Engineer: The target is L-rhamnose mutarotase from Enterococcus faecalis: MIKKAFCMQVYPDQHAEYQRRHEKLWPEMRQMLKEHGAIKYQIFLNPETSTLFGYLEIEDEARWEQIALTPINQKWWNYMEDIMETNPDCSPMTAELKKVFEL

The starting binder is an antibody Fv: VH: QVQLVQSGAEVKKPGSSVKVSCKASGYTDTNLRISWVRQAPGQGLEYLGIIRFKTGRTNYNEKFKGRVTITADKSTSTAYMELSSLRSEDTAVYYCARVGPDDDDEDGPFDVWGQGTMVTVSS VL: DVVMTQSPLSLPVTLGQPASISCRSSQSLSSIFSPLNLYWFQQRPGQSPRRLIYKVSVRDSGVPDRFSGSGSGTDFTLKISRVEAEDVGVYYCMQALNKSVTFGQGTKLEIK

Folding the sequences together gives this model.
């Protein structure tokens, strides 16, 4: 099991829409995440800074990498682009976080 | 098929500005995204920035931030790149390129390129 | 910025023989939500660039199957199994993460 932590940025006026889109996560996207080894996935919002903090547990790095070859992954990020900051390839801008403590 | 057609070649003096256009045709999607890439004679490819038509949001290569401005007109599906304070080093072919739409077969950056626009900066 | 380093920069090859181009990135091209972020472009003399390969190994539509891409992490390779005259040009690798796009220096493929 591999643990990943990261942050992203949602636009300040899009907090509620961000939550709504995840509450209505596309069934195909949910299935793709599970098929590629997602075990646990949580996202927290700091409403003062519009910073999203994600925590993801995956079974295997190589299996997770294969999401790049799924059209649904790209369709999801194209859909999310209008409410959050993205890279030139439309994926969310992410900063990976270094684990400094675990109880 | 999406096609990108750029405006014609330009000759400019140092210190001036140039504005190159890039019109998308053949498919109109509100998620159109256009990047600009340049190539000086005999040199490699250099990214300038991107605009997302749906939101008007841009990102720029930090090297050009402050000199490059990318804009879009949704009604004509046209992106524009303006480079100011021109110098001889800015002589290059300027390309626009699309970041592909959501498609099962092909997606991601630079799947369609314009024909290029030669910008020559000379006194 | 992510630095993309290609080798060789000049690649003379005999018609019908294989060719191989290496691309190395200064950091991993595997982001959490867009892993395998490596692309290959071909620029024939006097033409615009054309994307050949996306996501390390997937050929774009209309690209001959003699082209293949491979690699992971920071090391990537474009192979041409049998070079044809139409393959003459400059080849670029590219990444599109980390807030910007960077290209390799280019590899000029020539028929010797």
């Amino acid at each position: 099991m591999i643990k990943k932590a990261f942050c992203m940025q949602v636009y300040p006026d899009q907090h509620a829409e961000y939550q709504r889109r995840h509450e209505k996560l596309w069934p195909e996207m949910r299935q793709m995440l599970k098929e590629h080894g997602a075990i646990k996935y949580q996202i927290f919002l700091n409403p003062e800074t519009s910073t999203l903090f994600g925590y993801l547990e995956i079974e295997d790095e190589a299996r997770w990498e294969q999401i790049a070859l799924t059209p649904i992954n790209q369709k999801w990020w194209n859909y999310m682009e209008d409410i959050m900051e993205t890279n030139p390839d439309c994926s969310p801008m992410t900063a990976e976080l270094k684990k400094v403590f675990e109880l | 098929q999406v096609q990108l057609v750029q405006s014609g070649a330009e000759v400019k003096k140092p210190g001036s500005s140039v504005k190159v256009s890039c019109k998308a045709s053949g498919y109109t999607d509100t998620n159109l995204r256009i990047s600009w890439v340049r190539q000086a004679p005999g040199q490699g490819l250099e990214y300038l920035g991107i605009i997302r038509f749906k939101t008007g949001r841009t990102n720029y290569n930090e090297k050009f931030k402050g000199r490059v401005t990318i804009t879009a007109d949704k009604s004509t599906s046209t992106a524009y790149m303006e480079l100011s304070s021109l110098r001889s080093e800015d002589t290059a072919v300027y390309y626009c390129a699309r970041v592909g739409p959501d498609d099962d077969d092909e997606d991601g950056p630079f799947d369609v390129w314009g024909q290029g626009t030669m910008v020559t900066v000379s006194s | 910025d992510v630095v993309m380093t290609q080798s060789p920069l000049s690649l003379p090859v005999t018609l019908g023989q294989p060719a191989s181009i290496s691309c190395r990135s200064s950091q991993s091209l595997s982001s959490i939500f867009s892993p395998l972020n490596l692309y290959w472009f071909q620029q024939r003399p006097g033409q615009s660039p054309r994307r050949l390969i996306y996501k390390v190994s997937v050929r774009d539509s209309g690209v001959p199957d003699r082209f293949s891409g491979s690699g992971s992490g920071t090391d990537f390779t474009l192979k041409i199994s049998r070079v044809e005259a139409e393959d003459v040009g400059v080849y670029y690798c590219m990444q599109a993460l980390n807030k910007s796009v960077t290209f390799g220096q280019g590899t000029k493929l020539e028929i010797k």

Where does it sit?

Analyst: The heavy chain meets target Glu81, Asp82 and the helix around Lys75. Light Ile32 and Phe33 lie against target Phe6 and its neighbours, and both chains touch the target loop around Pro88 and Asp89. All structures and changes in binding are computed, not measured. Numbering is sequential along each chain. Antibody residues are marked heavy or light; the rest are the target's.

Engineer: The start is our first reference. Step one is heavy P101Q+D107N with light I32K+P35V. The old heavy residues graze Asn78 and touch Gln74; light Ile32 contacts Lys4, Phe6 and Glu96, and light Pro35 meets Glu65, Ile67 and Ala68. Is binding tighter or looser?

Analyst: Far looser, by prediction. No reliable pose emerges. Lysine may be unwelcome beside nonpolar Phe6 and positive Lys4, but any of the four substitutions could contribute.

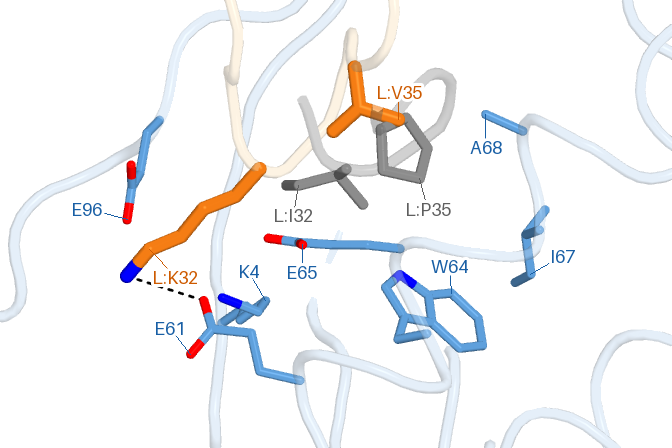
Light I32K+P35V near target Lys4, Glu65 and Ala68, with old side chains gray, new ones orange and target residues blue. Dashes in these pictures mark polar contacts in a single prediction; the text counts only contacts that most of the models share.

Engineer: Next is heavy R52S with light I32V+S100T+V101A. Heavy Arg52 salt-bridges Glu81 and hydrogen-bonds to Thr86 and Asn87. Light Ile32 sits against Phe6, while light Val101 rests on Pro88, which light Ser100 brushes. Stronger or weaker?

Analyst: Predicted weaker. Heavy Ser52 offers only a hydrogen bond to Glu81, light Val32 leaves Glu96, and light Ala101 hardly reaches Pro88. Shortening several contacting side chains together probably thins the interface.

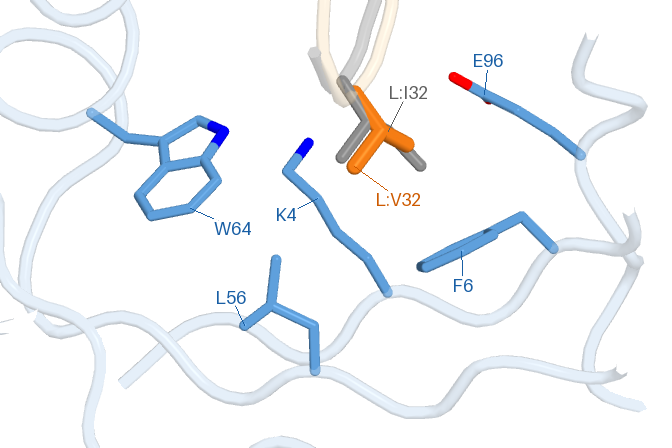
Light I32V beside target Lys4, Phe6, Trp64 and Glu96.

Engineer: What happens with heavy R52Y+D104L and light S30N+P35Y? Heavy Arg52 pairs with Glu81 and heavy Asp104 with Lys75. Light Ser30 skims Glu65, where light Pro35 rests.

Analyst: Computed binding deteriorates sharply. Both salt bridges vanish, though heavy Tyr52 still touches Glu81. Light Tyr35 bonds to the Glu65 and Gln66 backbone, but light Phe33 leaves Trp77. The lost charge pairs may be part of the cost.

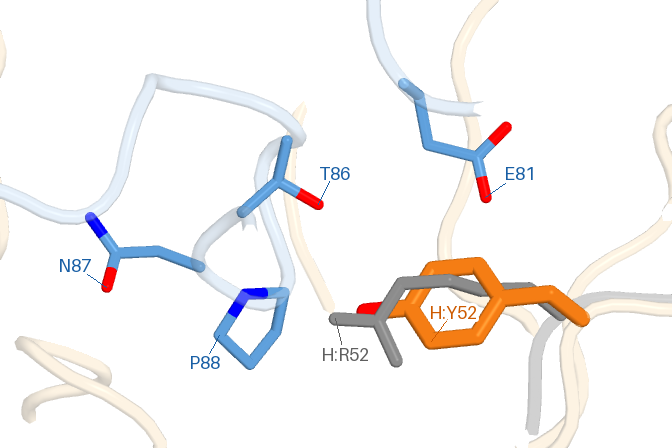
Heavy R52Y beside target Glu81, Thr86 and Asn87.

Engineer: What does heavy I50W+D102Y+D107H with light Y39A do to affinity? In order, the old residues touch Pro88, Lys75, Gln74 and, faintly, Asp89.

Analyst: It reduces predicted affinity. Heavy Tyr102 reaches Gln74 and Asp89, but heavy Trp50 leaves Pro88, heavy His107 finds no lasting partner, and heavy Arg52 releases Thr86 and Asn87. The bulky rings may shift the heavy chain's fit.

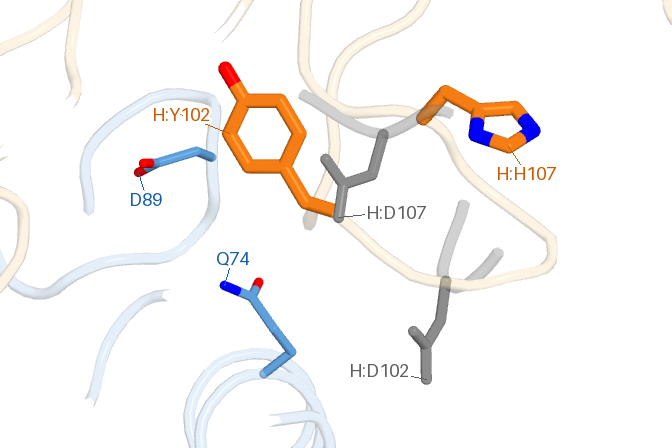
Heavy D102Y+D107H near target Gln74 and Asp89, with the old binder laid onto the new pose.

Engineer: Take heavy R57N+V99I with light P35Y+L36Q. Heavy Arg57 bonds to Tyr11, heavy Val99 grazes Pro88, and the light pair covers the helix from Glu65 to Leu69. Tighter or looser?

Analyst: Looser in the model, so the start remains the reference. Heavy Ile99 meets Pro88, but the Tyr11 bond goes, light Tyr35 keeps only Glu65, and light Gln36 disengages. Losing nonpolar cover on that helix plausibly contributes.

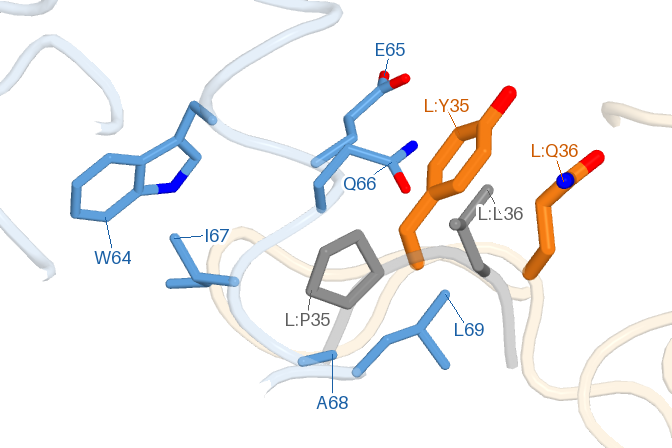
Light P35Y+L36Q along target Glu65, Ala68 and Leu69.

Engineer: Now light S30R+L97G. Light Ser30 only skims Glu65 and Glu96, as light Leu97 does Asn87, Asp89 and Ser91. Stronger or weaker?

Analyst: Predicted stronger, and this becomes the reference. Light Arg30 lies against Glu61 and salt-bridges Glu65. The backbone of light Gly97 bonds to Asn87, and that of light Ala96 to Asp89. Arginine suits the acidic helix, and glycine may let the loops draw closer, though their contributions cannot be separated.

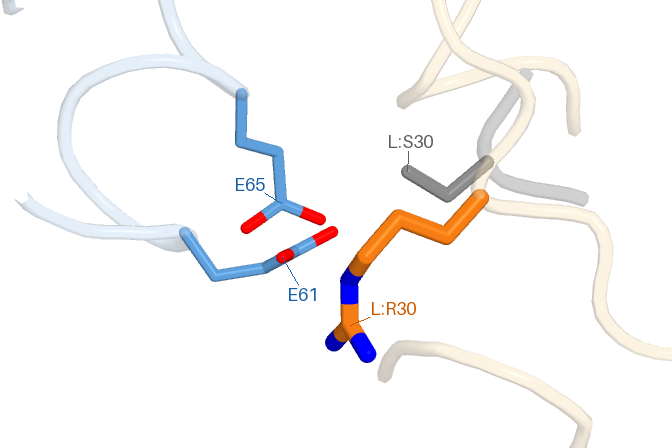
Light S30R beside target Glu61 and Glu65.

Engineer: What happens with heavy D105G and light S31G+I32V+S34N? Heavy Asp105 has no stable contact and light Ser31 brushes Glu96. Light Ile32 touches Lys4, Phe6 and Glu96, and light Ser34 bonds to Asp89.

Analyst: Modelled binding improves slightly, and all four carry forward. Light Asn34 keeps the Asp89 bond and adds packing against Trp77 and Ser91, light Val32 retains Phe6, and light Phe33 regains Trp64. The longer asparagine may fill this spot better, although nothing isolates it.

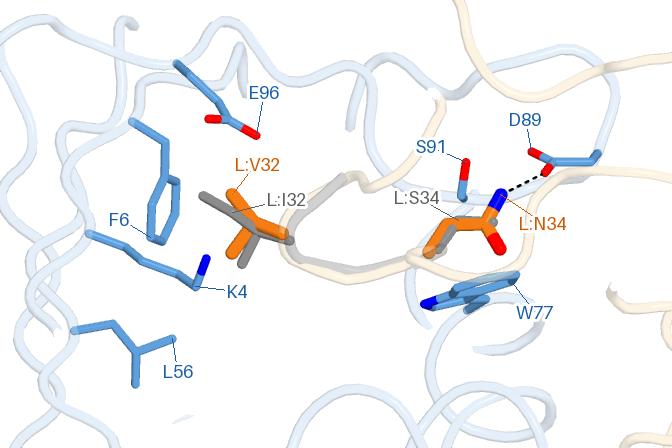
Light I32V+S34N among target Phe6, Trp77, Asp89 and Ser91.

Engineer: What does heavy T28S+V99S+P109V with light A96I do to affinity? Heavy Thr28 has no partner and heavy Val99 grazes Pro88. Heavy Pro109 and light Ala96 both touch Asp89, the latter with a backbone bond.

Analyst: It leaves predicted affinity about level, so the reference stays. Heavy Ser99 bonds to the Pro88 backbone, while light Ile96 gains Pro88 packing but loses its backbone bond. Gains and losses may cancel.

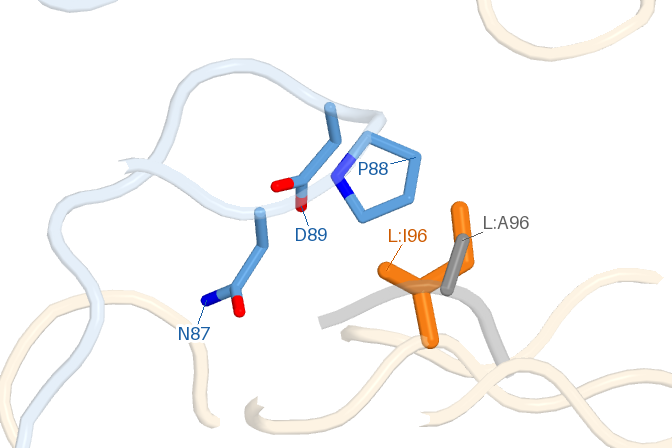
Light A96I beside target Asn87, Pro88 and Asp89.

Engineer: And heavy T58S+V99S with light P35S+A96I? Heavy Thr58 makes no lasting contact, light Pro35 rests on Glu65 and Ala68, and the other two sit by Asp89. Tighter or looser?

Analyst: Neither; it is expected to bind about as well, and is not kept. Light Ser35 loses Ala68, while light Ile96 and heavy Tyr47 gain Pro88, perhaps in compensation.

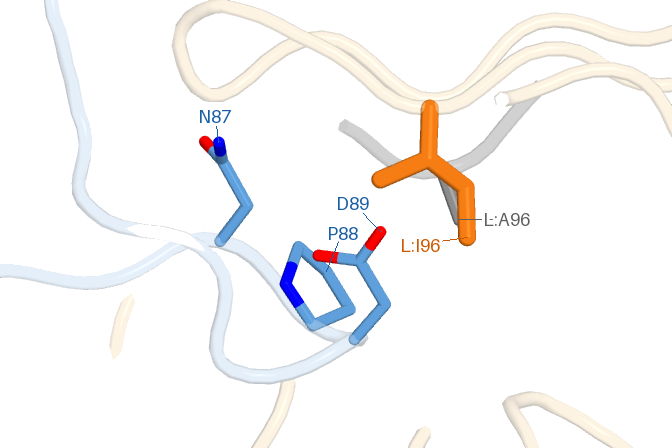
Light A96I against target Pro88 and Asp89.

Engineer: Consider heavy R52S with light P35A+A96I+S100T. Heavy Arg52 holds Glu81, Thr86 and Asn87. Light Pro35 touches Glu65 and Ala68, light Ala96 bonds to Asp89, and light Ser100 brushes Pro88. Stronger or weaker?

Analyst: About equal by prediction, so the reference holds. Heavy Ser52 keeps just a Glu81 hydrogen bond, while light Ile96 adds Pro88 and heavy Lys54 bonds to the Asn78 backbone. The arginine's network appears dispensable in this setting.

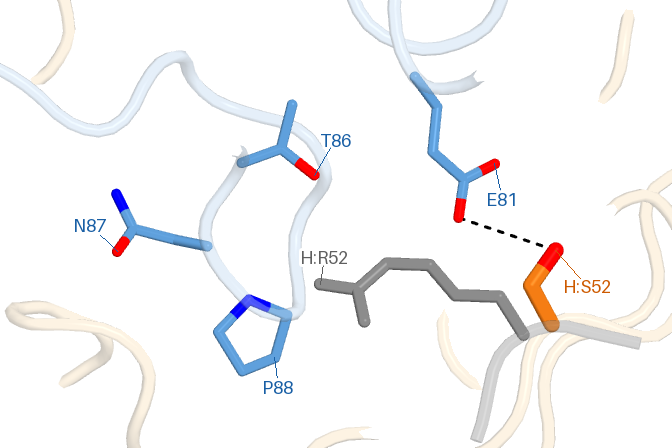
Heavy R52S near target Glu81, Thr86 and Asn87.

Engineer: What happens with heavy E106R+P109V and light V58N+D60A? Heavy Glu106 skims Pro71, heavy Pro109 rests on Asp89, light Val58 grazes Leu69, and light Asp60 has no partner.

Analyst: Predicted binding improves slightly, making this the reference. Heavy Val109 keeps Asp89 and heavy Lys54 salt-bridges Asp82, but the substituted residues' contacts explain little. Removing two acids and adding an arginine may suit this largely acidic site.

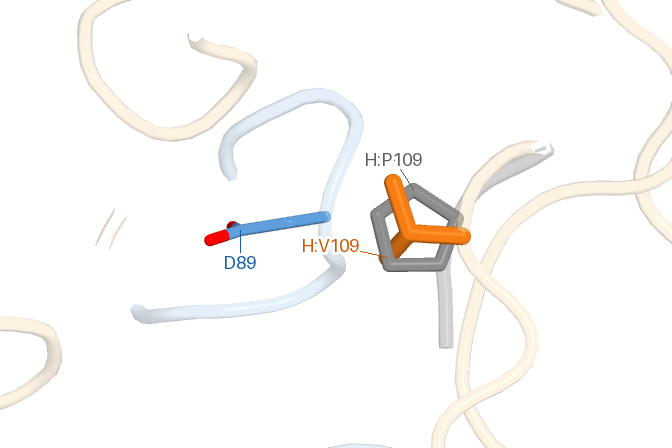
Heavy P109V beside target Asp89.

Engineer: What does heavy K54R with light P35A+A96I+S100L do to affinity? The old residues meet Asp82, Glu65, Asp89 and, marginally, Pro88.

Analyst: Computed affinity hardly moves, and nothing carries forward. Heavy Arg54 salt-bridges Glu81 instead of Asp82 and bonds to the Asn78 backbone. Light Ile96 again swaps a bond for packing. These look like even trades.

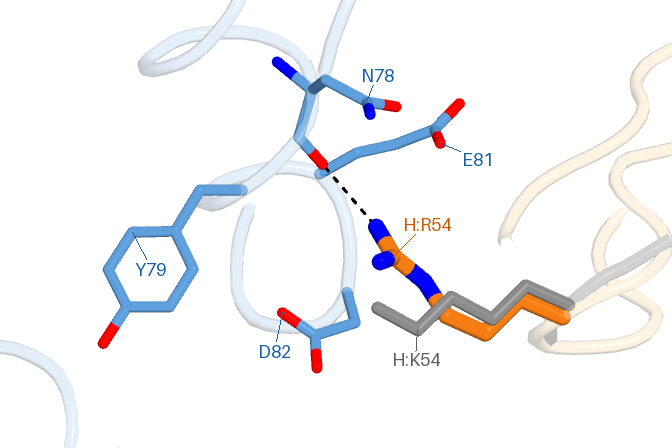
Heavy K54R among target Asn78, Glu81 and Asp82.

Engineer: Next, heavy N31S with light G31H. Heavy Asn31 bonds to Asn78 and Glu81, and light Gly31 scarcely reaches Glu96. Tighter or looser?

Analyst: Neither, in the model, so the reference stands. Heavy Ser31 keeps only Asn78, while light His31 bonds to the Pro92 backbone, possibly offsetting the loss.

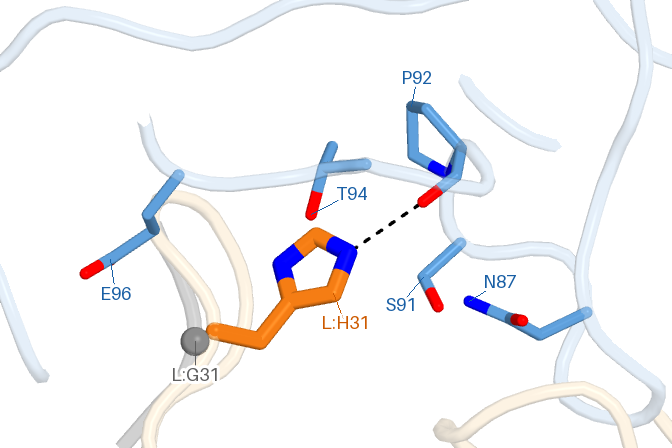
Light G31H near target Pro92, Thr94 and Glu96.

Engineer: Now heavy R52S with light R30K+S100T+V101A. Heavy Arg52 holds Glu81 and Thr86, light Arg30 pairs with Glu65, and the other two lie by Pro88. Stronger or weaker?

Analyst: Predicted about equal, with no change of reference. Heavy Ser52 bonds to Glu81 and packing around Pro88 thins, but light Lys30 preserves the Glu65 salt bridge. Either positive side chain seems to serve there.

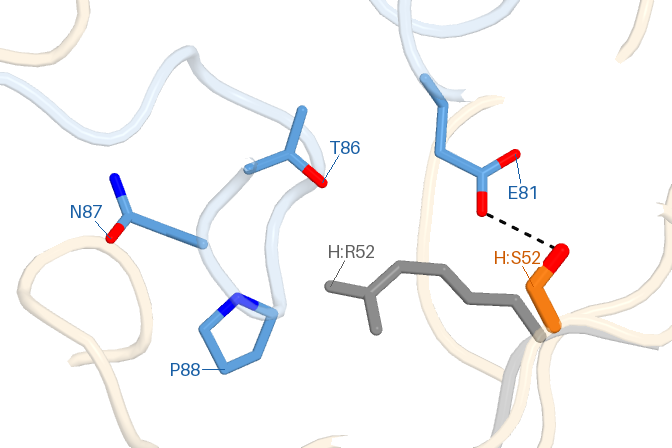
Heavy R52S beside target Glu81, Thr86 and Pro88.

Engineer: What happens with heavy R52S+V109A and light R30S+A96I? The arginines pair with Glu81 and Glu65 respectively, and the other two residues contact Asp89.

Analyst: Binding is expected to deteriorate, so these are dropped. Heavy Ser52 bonds to Glu81 and light Ile96 packs as before, but light Ser30 and heavy Ala109 lose hold of the target. Since heavy R52S and light A96I are tolerated together in step ten, those two lost contacts are the likelier causes.

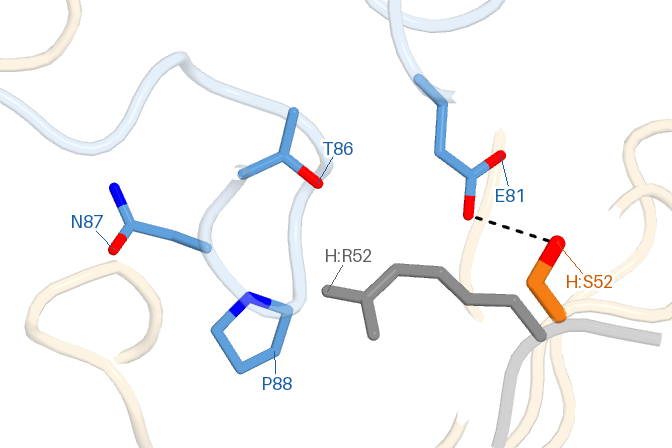
Heavy R52S with target Glu81, Thr86 and Asn87.

Engineer: What does heavy D104Y with light R30Y+L36Y+K99W do to affinity? Heavy Asp104 skims Pro71 and Lys75. Light Arg30 pairs with Glu65, light Leu36 touches Leu69, and light Lys99 meets Asn87 and Met93.

Analyst: It reduces modelled affinity. Light Tyr30 exchanges the salt bridge for hydrogen bonds to Lys4 and Glu61, light Tyr36 moves from Leu69 to Glu65, and light Trp99 keeps the old contacts. Losing the charge pair may again matter, though heavy contacts with Thr86 and Pro88 also go.

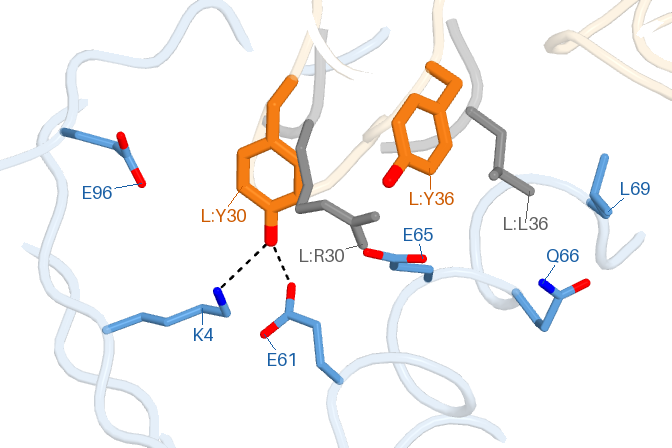
Light R30Y+L36Y near target Lys4, Glu61, Glu65 and Leu69.

Engineer: Which design is best overall?

Analyst: The reference from step eleven, predicted to bind far better than the start, with a confidently modelled interface. It carries heavy D105G+E106R+P109V and light S30R+S31G+I32V+S34N+V58N+D60A+L97G.

Its sequence is: VH: QVQLVQSGAEVKKPGSSVKVSCKASGYTDTNLRISWVRQAPGQGLEYLGIIRFKTGRTNYNEKFKGRVTITADKSTSTAYMELSSLRSEDTAVYYCARVGPDDDGRDGVFDVWGQGTMVTVSS VL: DVVMTQSPLSLPVTLGQPASISCRSSQSLRGVFNPLNLYWFQQRPGQSPRRLIYKVSNRASGVPDRFSGSGSGTDFTLKISRVEAEDVGVYYCMQAGNKSVTFGQGTKLEIK

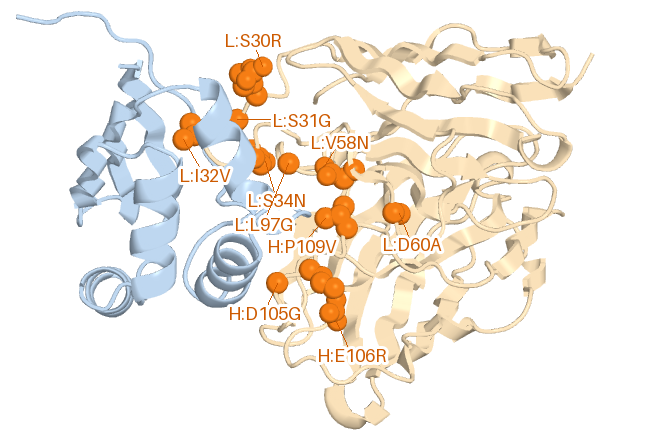
The final complex, with the target pale blue, the binder pale orange and side chains that differ from the start as orange spheres.

Engineer: So what does this target want from a binder?

Analyst: The predictions favor positive side chains facing its acids: arginine or lysine at light 30 for Glu65, and heavy Arg33, Arg52 and Lys54 around Glu81 and Asp82, although serine sometimes suffices at heavy 52. They favor nonpolar packing from light Val32 and Phe33 around Phe6, and from light Leu36 on Leu69. Along the loop from Asn87 to Ser91, they favor a close fit through the light Gly97 backbone, polar light Asn34, and valine or proline at heavy 109.

Combinations that put lysine at light 32, remove the charge at light 30, or bring large aromatics to heavy 50 or 52 or light 35 or 36 are predicted to bind more weakly. Every step changes several residues, so these preferences are inferences, but together they favor matched charges and compact packing over added bulk.